Client: My target is an archaeal transcriptional regulator of the Lrp/AsnC family. Where does my nanobody sit on it?

Target: MATLTAFVLISTDAGAEKEVLEKLKEFPEVAEAYIIYGVYDLVVKVRVERQEDLRDIVTNKLRRMEKVRSTLTMLAVEGFER

Starting nanobody: QVQLVESGGALVQPGGSLRLSCAASGFTVSTPYMRWYRQAPGKEREWVAGIFADDGDTSYEDSVEGRFTISRDDARNTVYLQMNSLKPEDTAVYYCTKMEDIDGFFRSVTYWGQGTQVTVSS

Consultant: The modelled site spans a helix carrying Leu54, Arg55, Val58, Arg63 and Arg64, a loop around Glu66, and a strand from Arg69 to Leu75. The binder's CDR3 pairs with that strand, CDR1 meets the loop, and CDR2 faces Arg64. Numbering runs sequentially along each chain, with no antibody scheme. All structures and binding effects here are computed, and confirming them would take experiments.

Client: What does Y33R+D101E+S108D do?

Consultant: Binder Tyr33 rests on target Glu66, Asp101 forms a salt bridge with target Arg63, and Ser108 hydrogen-bonds to target Arg63 and Thr71. The mutant is predicted to bind better and becomes the parent, the design that further substitutions build on. Arg33 bonds to the target backbone from Arg63 to Met65, Glu101 keeps the bridge, and Asp108 adds another to Arg63 while still holding Thr71. Charge pairing probably helps, though no single substitution can take the credit.

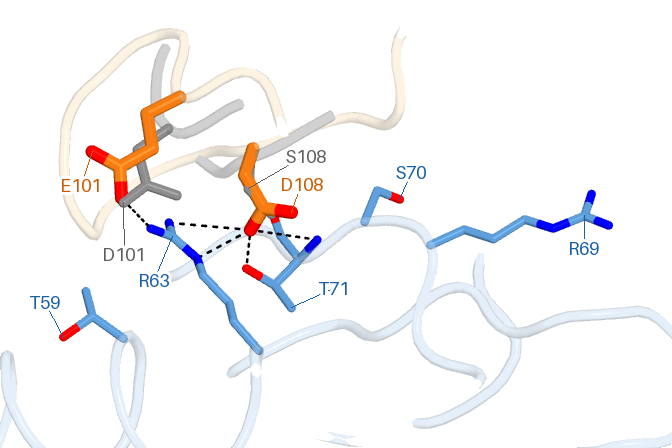
S108D and D101E near target Arg63 and Thr71, with old side chains gray, new ones orange and target residues blue. Dashes in these pictures mark polar contacts in a single prediction; the discussion ignores those that don't recur across predictions.

Client: And T110D?

Consultant: Binder Thr110 hydrogen-bonds to the backbone of target Arg69. This mutant comes out far behind in the prediction, with no reliable placement on the target. Threonine's hydroxyl can donate a hydrogen bond to a backbone carbonyl and aspartate cannot, which may explain the loss.

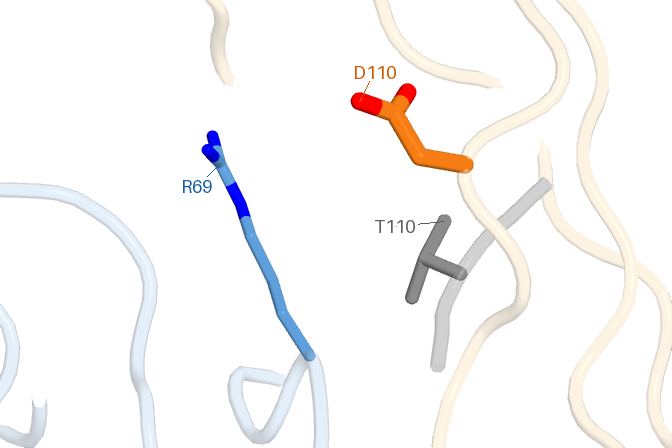
T110D beside target Arg69, overlaid on the parent's pose.

Client: What about D57T?

Consultant: Binder Asp57 has no lasting contact with the target. The prediction is essentially level, so the parent stays. Threonine finds no steady partner either, which fits the result.

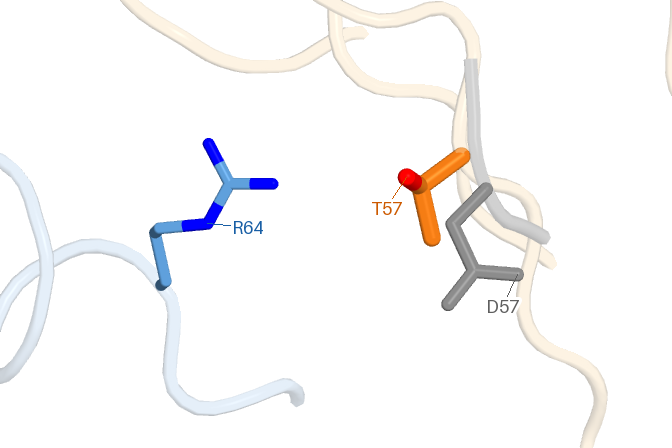
D57T with target Arg64.

Client: How does E101Q+T110D fare?

Consultant: Binder Glu101 pairs with target Arg63, and Thr110 holds the backbone of target Arg69. The mutant is predicted to bind far worse, and its position is uncertain. Glutamine gives up the charge, but T110D alone could account for the drop.

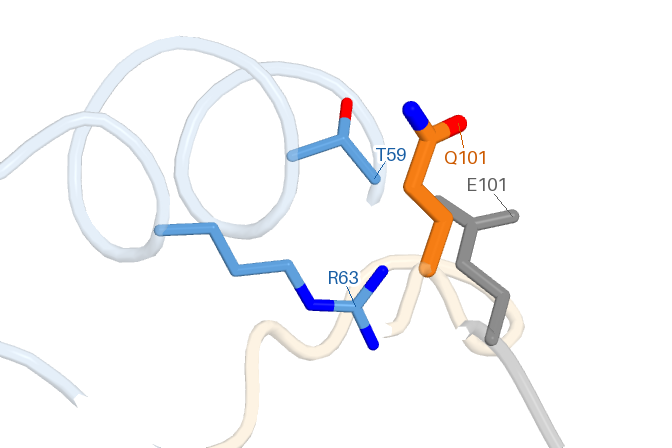
E101Q near target Thr59 and Arg63, superimposed on the parent's pose.

Client: What happens with R33D+G104D+D108W?

Consultant: Binder Arg33 bonds to the target backbone, Gly104 grazes target Arg63, and Asp108 engages target Arg63, Ser70 and Thr71. The prediction puts this mutant far behind, without a dependable pose. Charge reversal, crowding and a lost salt bridge are all plausible causes.

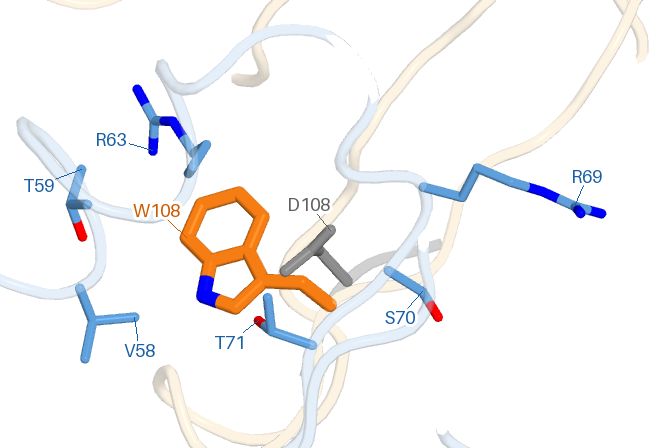
D108W among target Arg63, Ser70 and Thr71.

Client: And R35Y+F105Y?

Consultant: Binder Arg35 bonds to the backbone of target Glu66 and Val68, while Phe105 lies against target Leu54, Arg55 and Val58. Predicted binding is much worse, and no clear arrangement emerges. Tyrosine may be unable to replace arginine's backbone bonds, but this pair alone cannot assign blame.

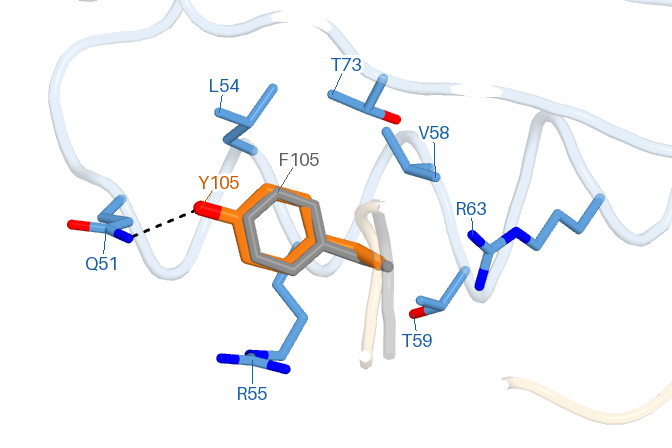
F105Y near target Leu54, Arg55 and Val58.

Client: What of D55E+F105Q+R107L?

Consultant: Binder Asp55 pairs with target Arg64, Phe105 covers the helix, and Arg107 leans on target Leu72. The mutant falls far behind in the prediction and cannot be placed reliably. Losing the aromatic ring against the helix is one possible cause among the three.

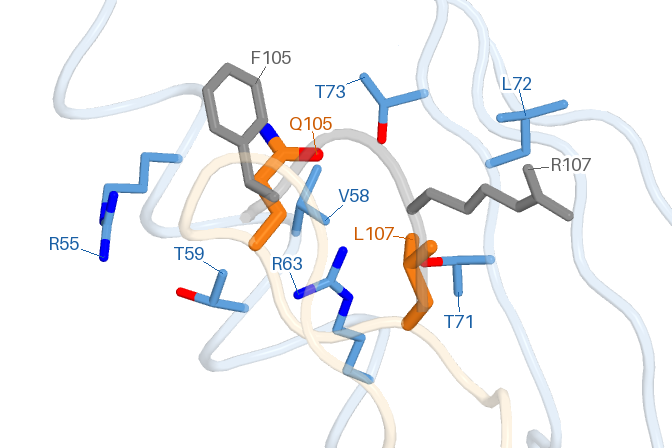
F105Q and R107L near target Val58 and Leu72, laid over the parent's pose.

Client: How about E101Y+F106Q?

Consultant: Binder Glu101 bridges to target Arg63, and Phe106 both touches target Thr73 and pairs with its backbone. This one is predicted to bind far worse, with no trustworthy pose. It removes a charge and a hydrophobic contact together, and either could matter.

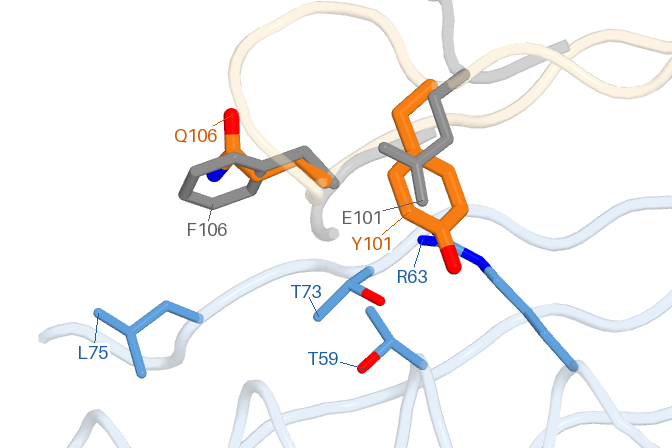
F106Q and E101Y with target Arg63, Thr73 and Leu75.

Client: And F106V by itself?

Consultant: That replaces the binder ring lying on target Thr73. It comes out far behind in the prediction, its placement unresolved. Valine is hydrophobic and suits strands, so the ring's size or shape seems to count.

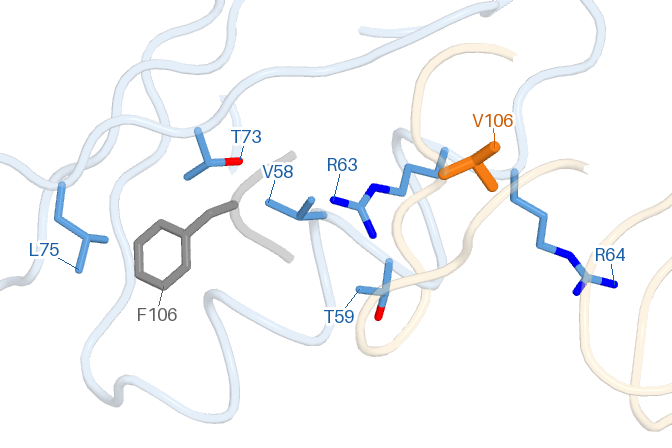
F106V near target Thr73 and Leu75, overlaid on the parent's pose.

Client: What does F106R give?

Consultant: The same ring on target Thr73 gives way to a long, charged side chain, and the mutant is predicted to bind worse. Binder Arg106 keeps the backbone pairing but loses the packing, suggesting that phenylalanine contributes more than its backbone.

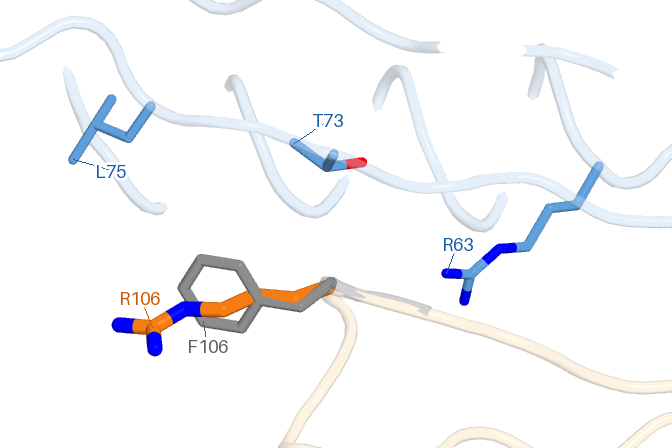
F106R beside target Thr73 and Leu75.

Client: What about M99W?

Consultant: Binder Met99 sits against target Arg63. The mutant comes out behind in the prediction. Tryptophan touches the same residue, so the contacts do not explain the loss.

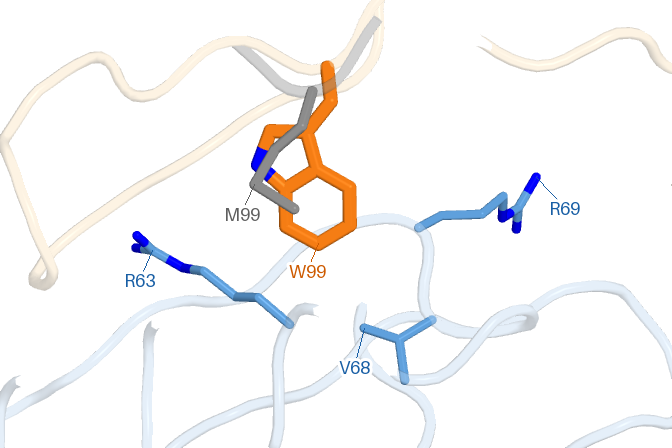
M99W with target Arg63, Val68 and Arg69.

Client: And R33F+D108Q?

Consultant: Binder Arg33 bonds to the target backbone, and Asp108 holds target Arg63 and Thr71. Binding is predicted to be far worse, with no settled pose. Phenylalanine's side chain cannot donate hydrogen bonds and glutamine cannot form a salt bridge, so both may contribute.

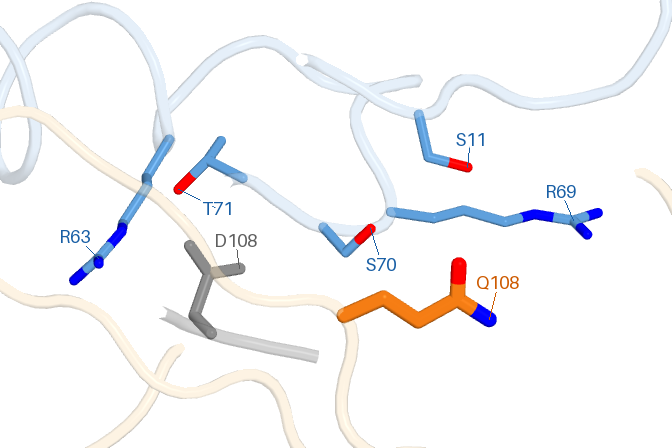
D108Q near target Arg63 and Thr71, superimposed on the parent's pose.

Client: How does F105Y do alone?

Consultant: Binder Phe105 lies on target Leu54, Arg55 and Val58. The mutant comes out ahead in the prediction and is the new parent. Tyr105 keeps that packing and gains a backbone hydrogen bond to target Thr73, while binder Arg33 now rests against target Arg64. A ring with a polar tip may suit this partly polar surface. The result also points to R35Y as the likelier problem in the earlier pair.

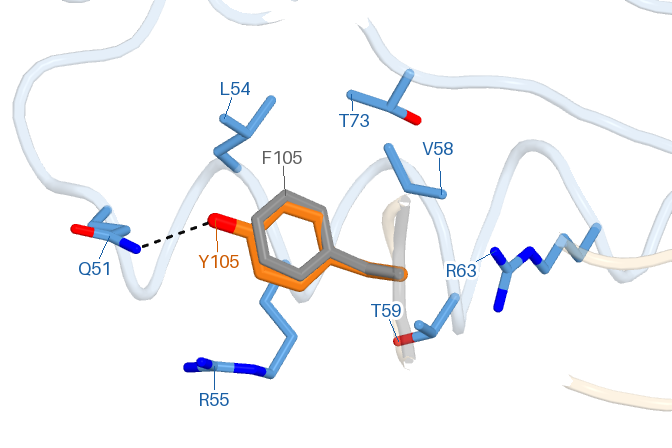
F105Y with target Gln51, Leu54, Arg55, Val58 and Thr73.

Client: What happens with Y105F+R107K?

Consultant: Binder Tyr105 covers the helix, and Arg107 touches target Leu72. This mutant is predicted to bind worse. Lys107 still reaches Leu72, but Phe105 lacks the backbone bond to target Thr73. Undoing the tyrosine substitution is the probable cost.

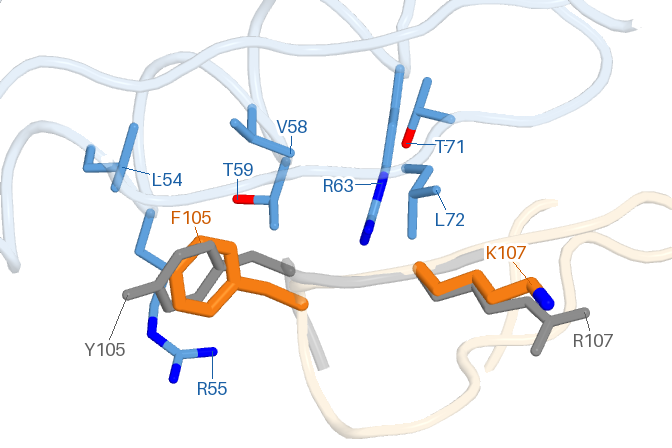
Y105F and R107K near target Leu54, Val58 and Leu72.

Client: And V29G+R107K?

Consultant: Binder Val29, in CDR1, makes no consistent target contact, while Arg107 lies on target Leu72. The prediction puts this mutant ahead, and it becomes the parent. Gly29 has no steady contact either, and Lys107 stays on Leu72. Elsewhere, binder Asp57 gains a salt bridge to target Arg64 and Glu101 settles against target Arg63, while binder Arg33 releases Arg64 and binder Arg45 loses a bond to target Arg69. Glycine may let the loops adjust, but its effect is not isolated.

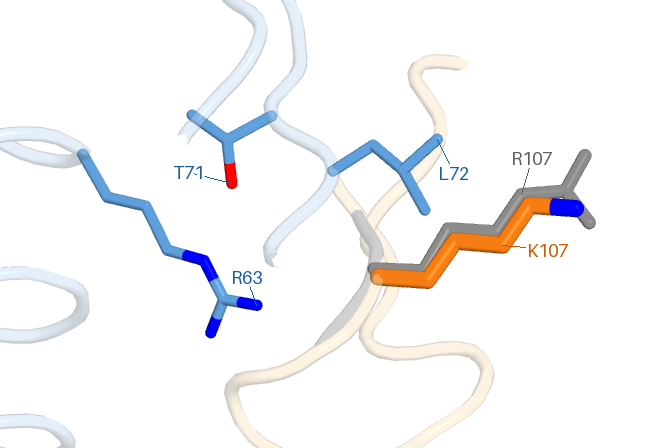
R107K beside target Thr71 and Leu72.

Client: What about R33Y+K107E+D108S?

Consultant: Binder Arg33 bonds to the backbone of target Arg63 and Met65, Lys107 touches target Leu72, and Asp108 bridges to Arg63. The mutant is predicted to bind far worse. Tyr33 returns to target Glu66, Glu107 keeps Leu72, and Ser108 makes hydrogen bonds without the salt bridge. Binder Asp57 also loses target Arg64. Weaker polar anchoring is a likely reason, though the charge reversal at 107 could contribute.

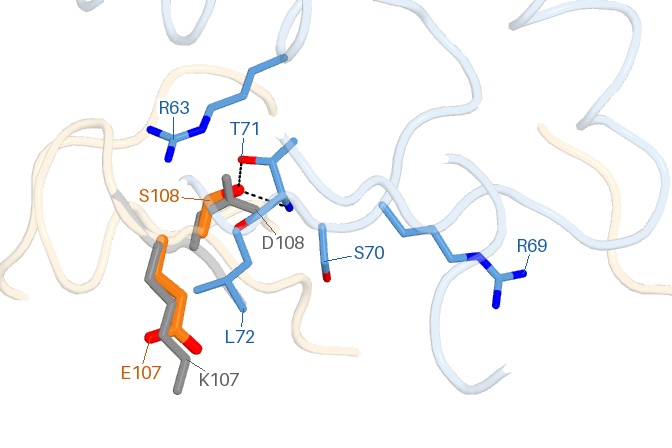
D108S and K107E with target Arg63, Thr71 and Leu72.

Client: And Y105F+K107R+T110D?

Consultant: In this parent, binder Tyr105 lies on the helix and hydrogen-bonds to target Gln51, Lys107 touches target Leu72, and Thr110 bonds to the backbone of target Arg69. The mutant comes out behind in the prediction. All three positions still touch the target, but the bonds to Gln51 and Arg69 disappear, as does binder Asp57's salt bridge. Those losses probably outweigh the retained packing.

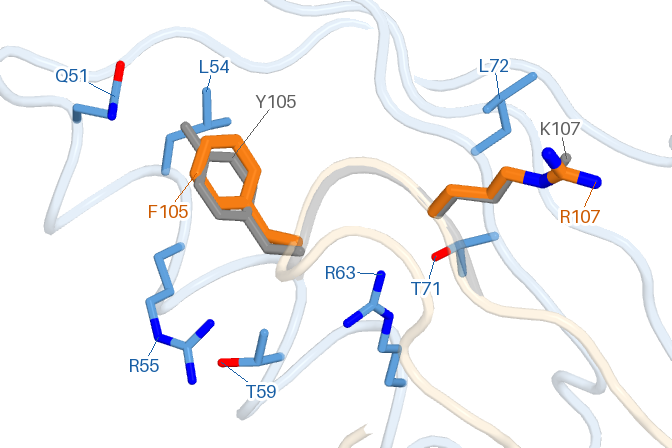
Y105F and K107R near target Gln51, Arg55 and Leu72.

Client: Which design is best overall?

Consultant: The one carrying V29G+Y33R+D101E+F105Y+R107K+S108D. It is predicted to bind far better than the starting nanobody, with moderate confidence in the modelled interface.

Final nanobody: QVQLVESGGALVQPGGSLRLSCAASGFTGSTPRMRWYRQAPGKEREWVAGIFADDGDTSYEDSVEGRFTISRDDARNTVYLQMNSLKPEDTAVYYCTKMEEIDGYFKDVTYWGQGTQVTVSS

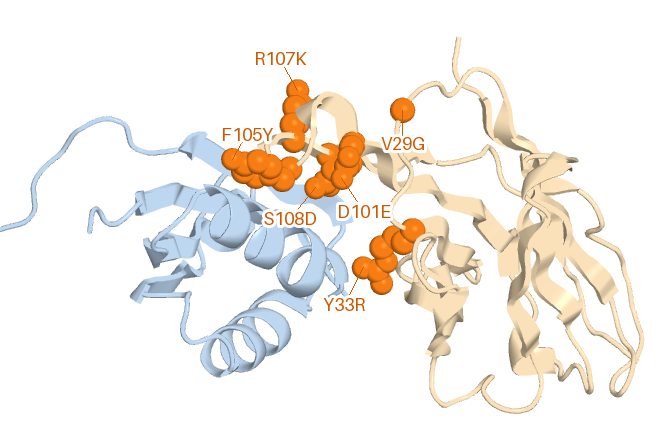
The whole final complex, with the target pale blue, the binder pale orange and side chains that differ from the start as orange spheres.

Client: So what does this target want from a binder?

Consultant: The predictions favor acidic side chains around the target's arginines: binder Glu101 and Asp108 at Arg63, and the CDR2 aspartates at Arg64. They also favor hydrogen-bond donors facing the target backbone, namely binder Arg33, Arg35 and Thr110. Apart from Thr110, that support comes from modelled contacts and combined substitutions.

Along the target's helix and strand, they favor a CDR3 that pairs backbone to backbone with Thr71 and Thr73 and carries two aromatic rings, tyrosine at 105 and phenylalanine at 106, each supported by single substitutions. Lysine or arginine at binder position 107 can cover target Leu72.

In the binder, the predictions argue against aspartate at 110, valine or arginine at 106, tryptophan at 99, and combinations that strip away the CDR1 arginines or the acids facing target Arg63.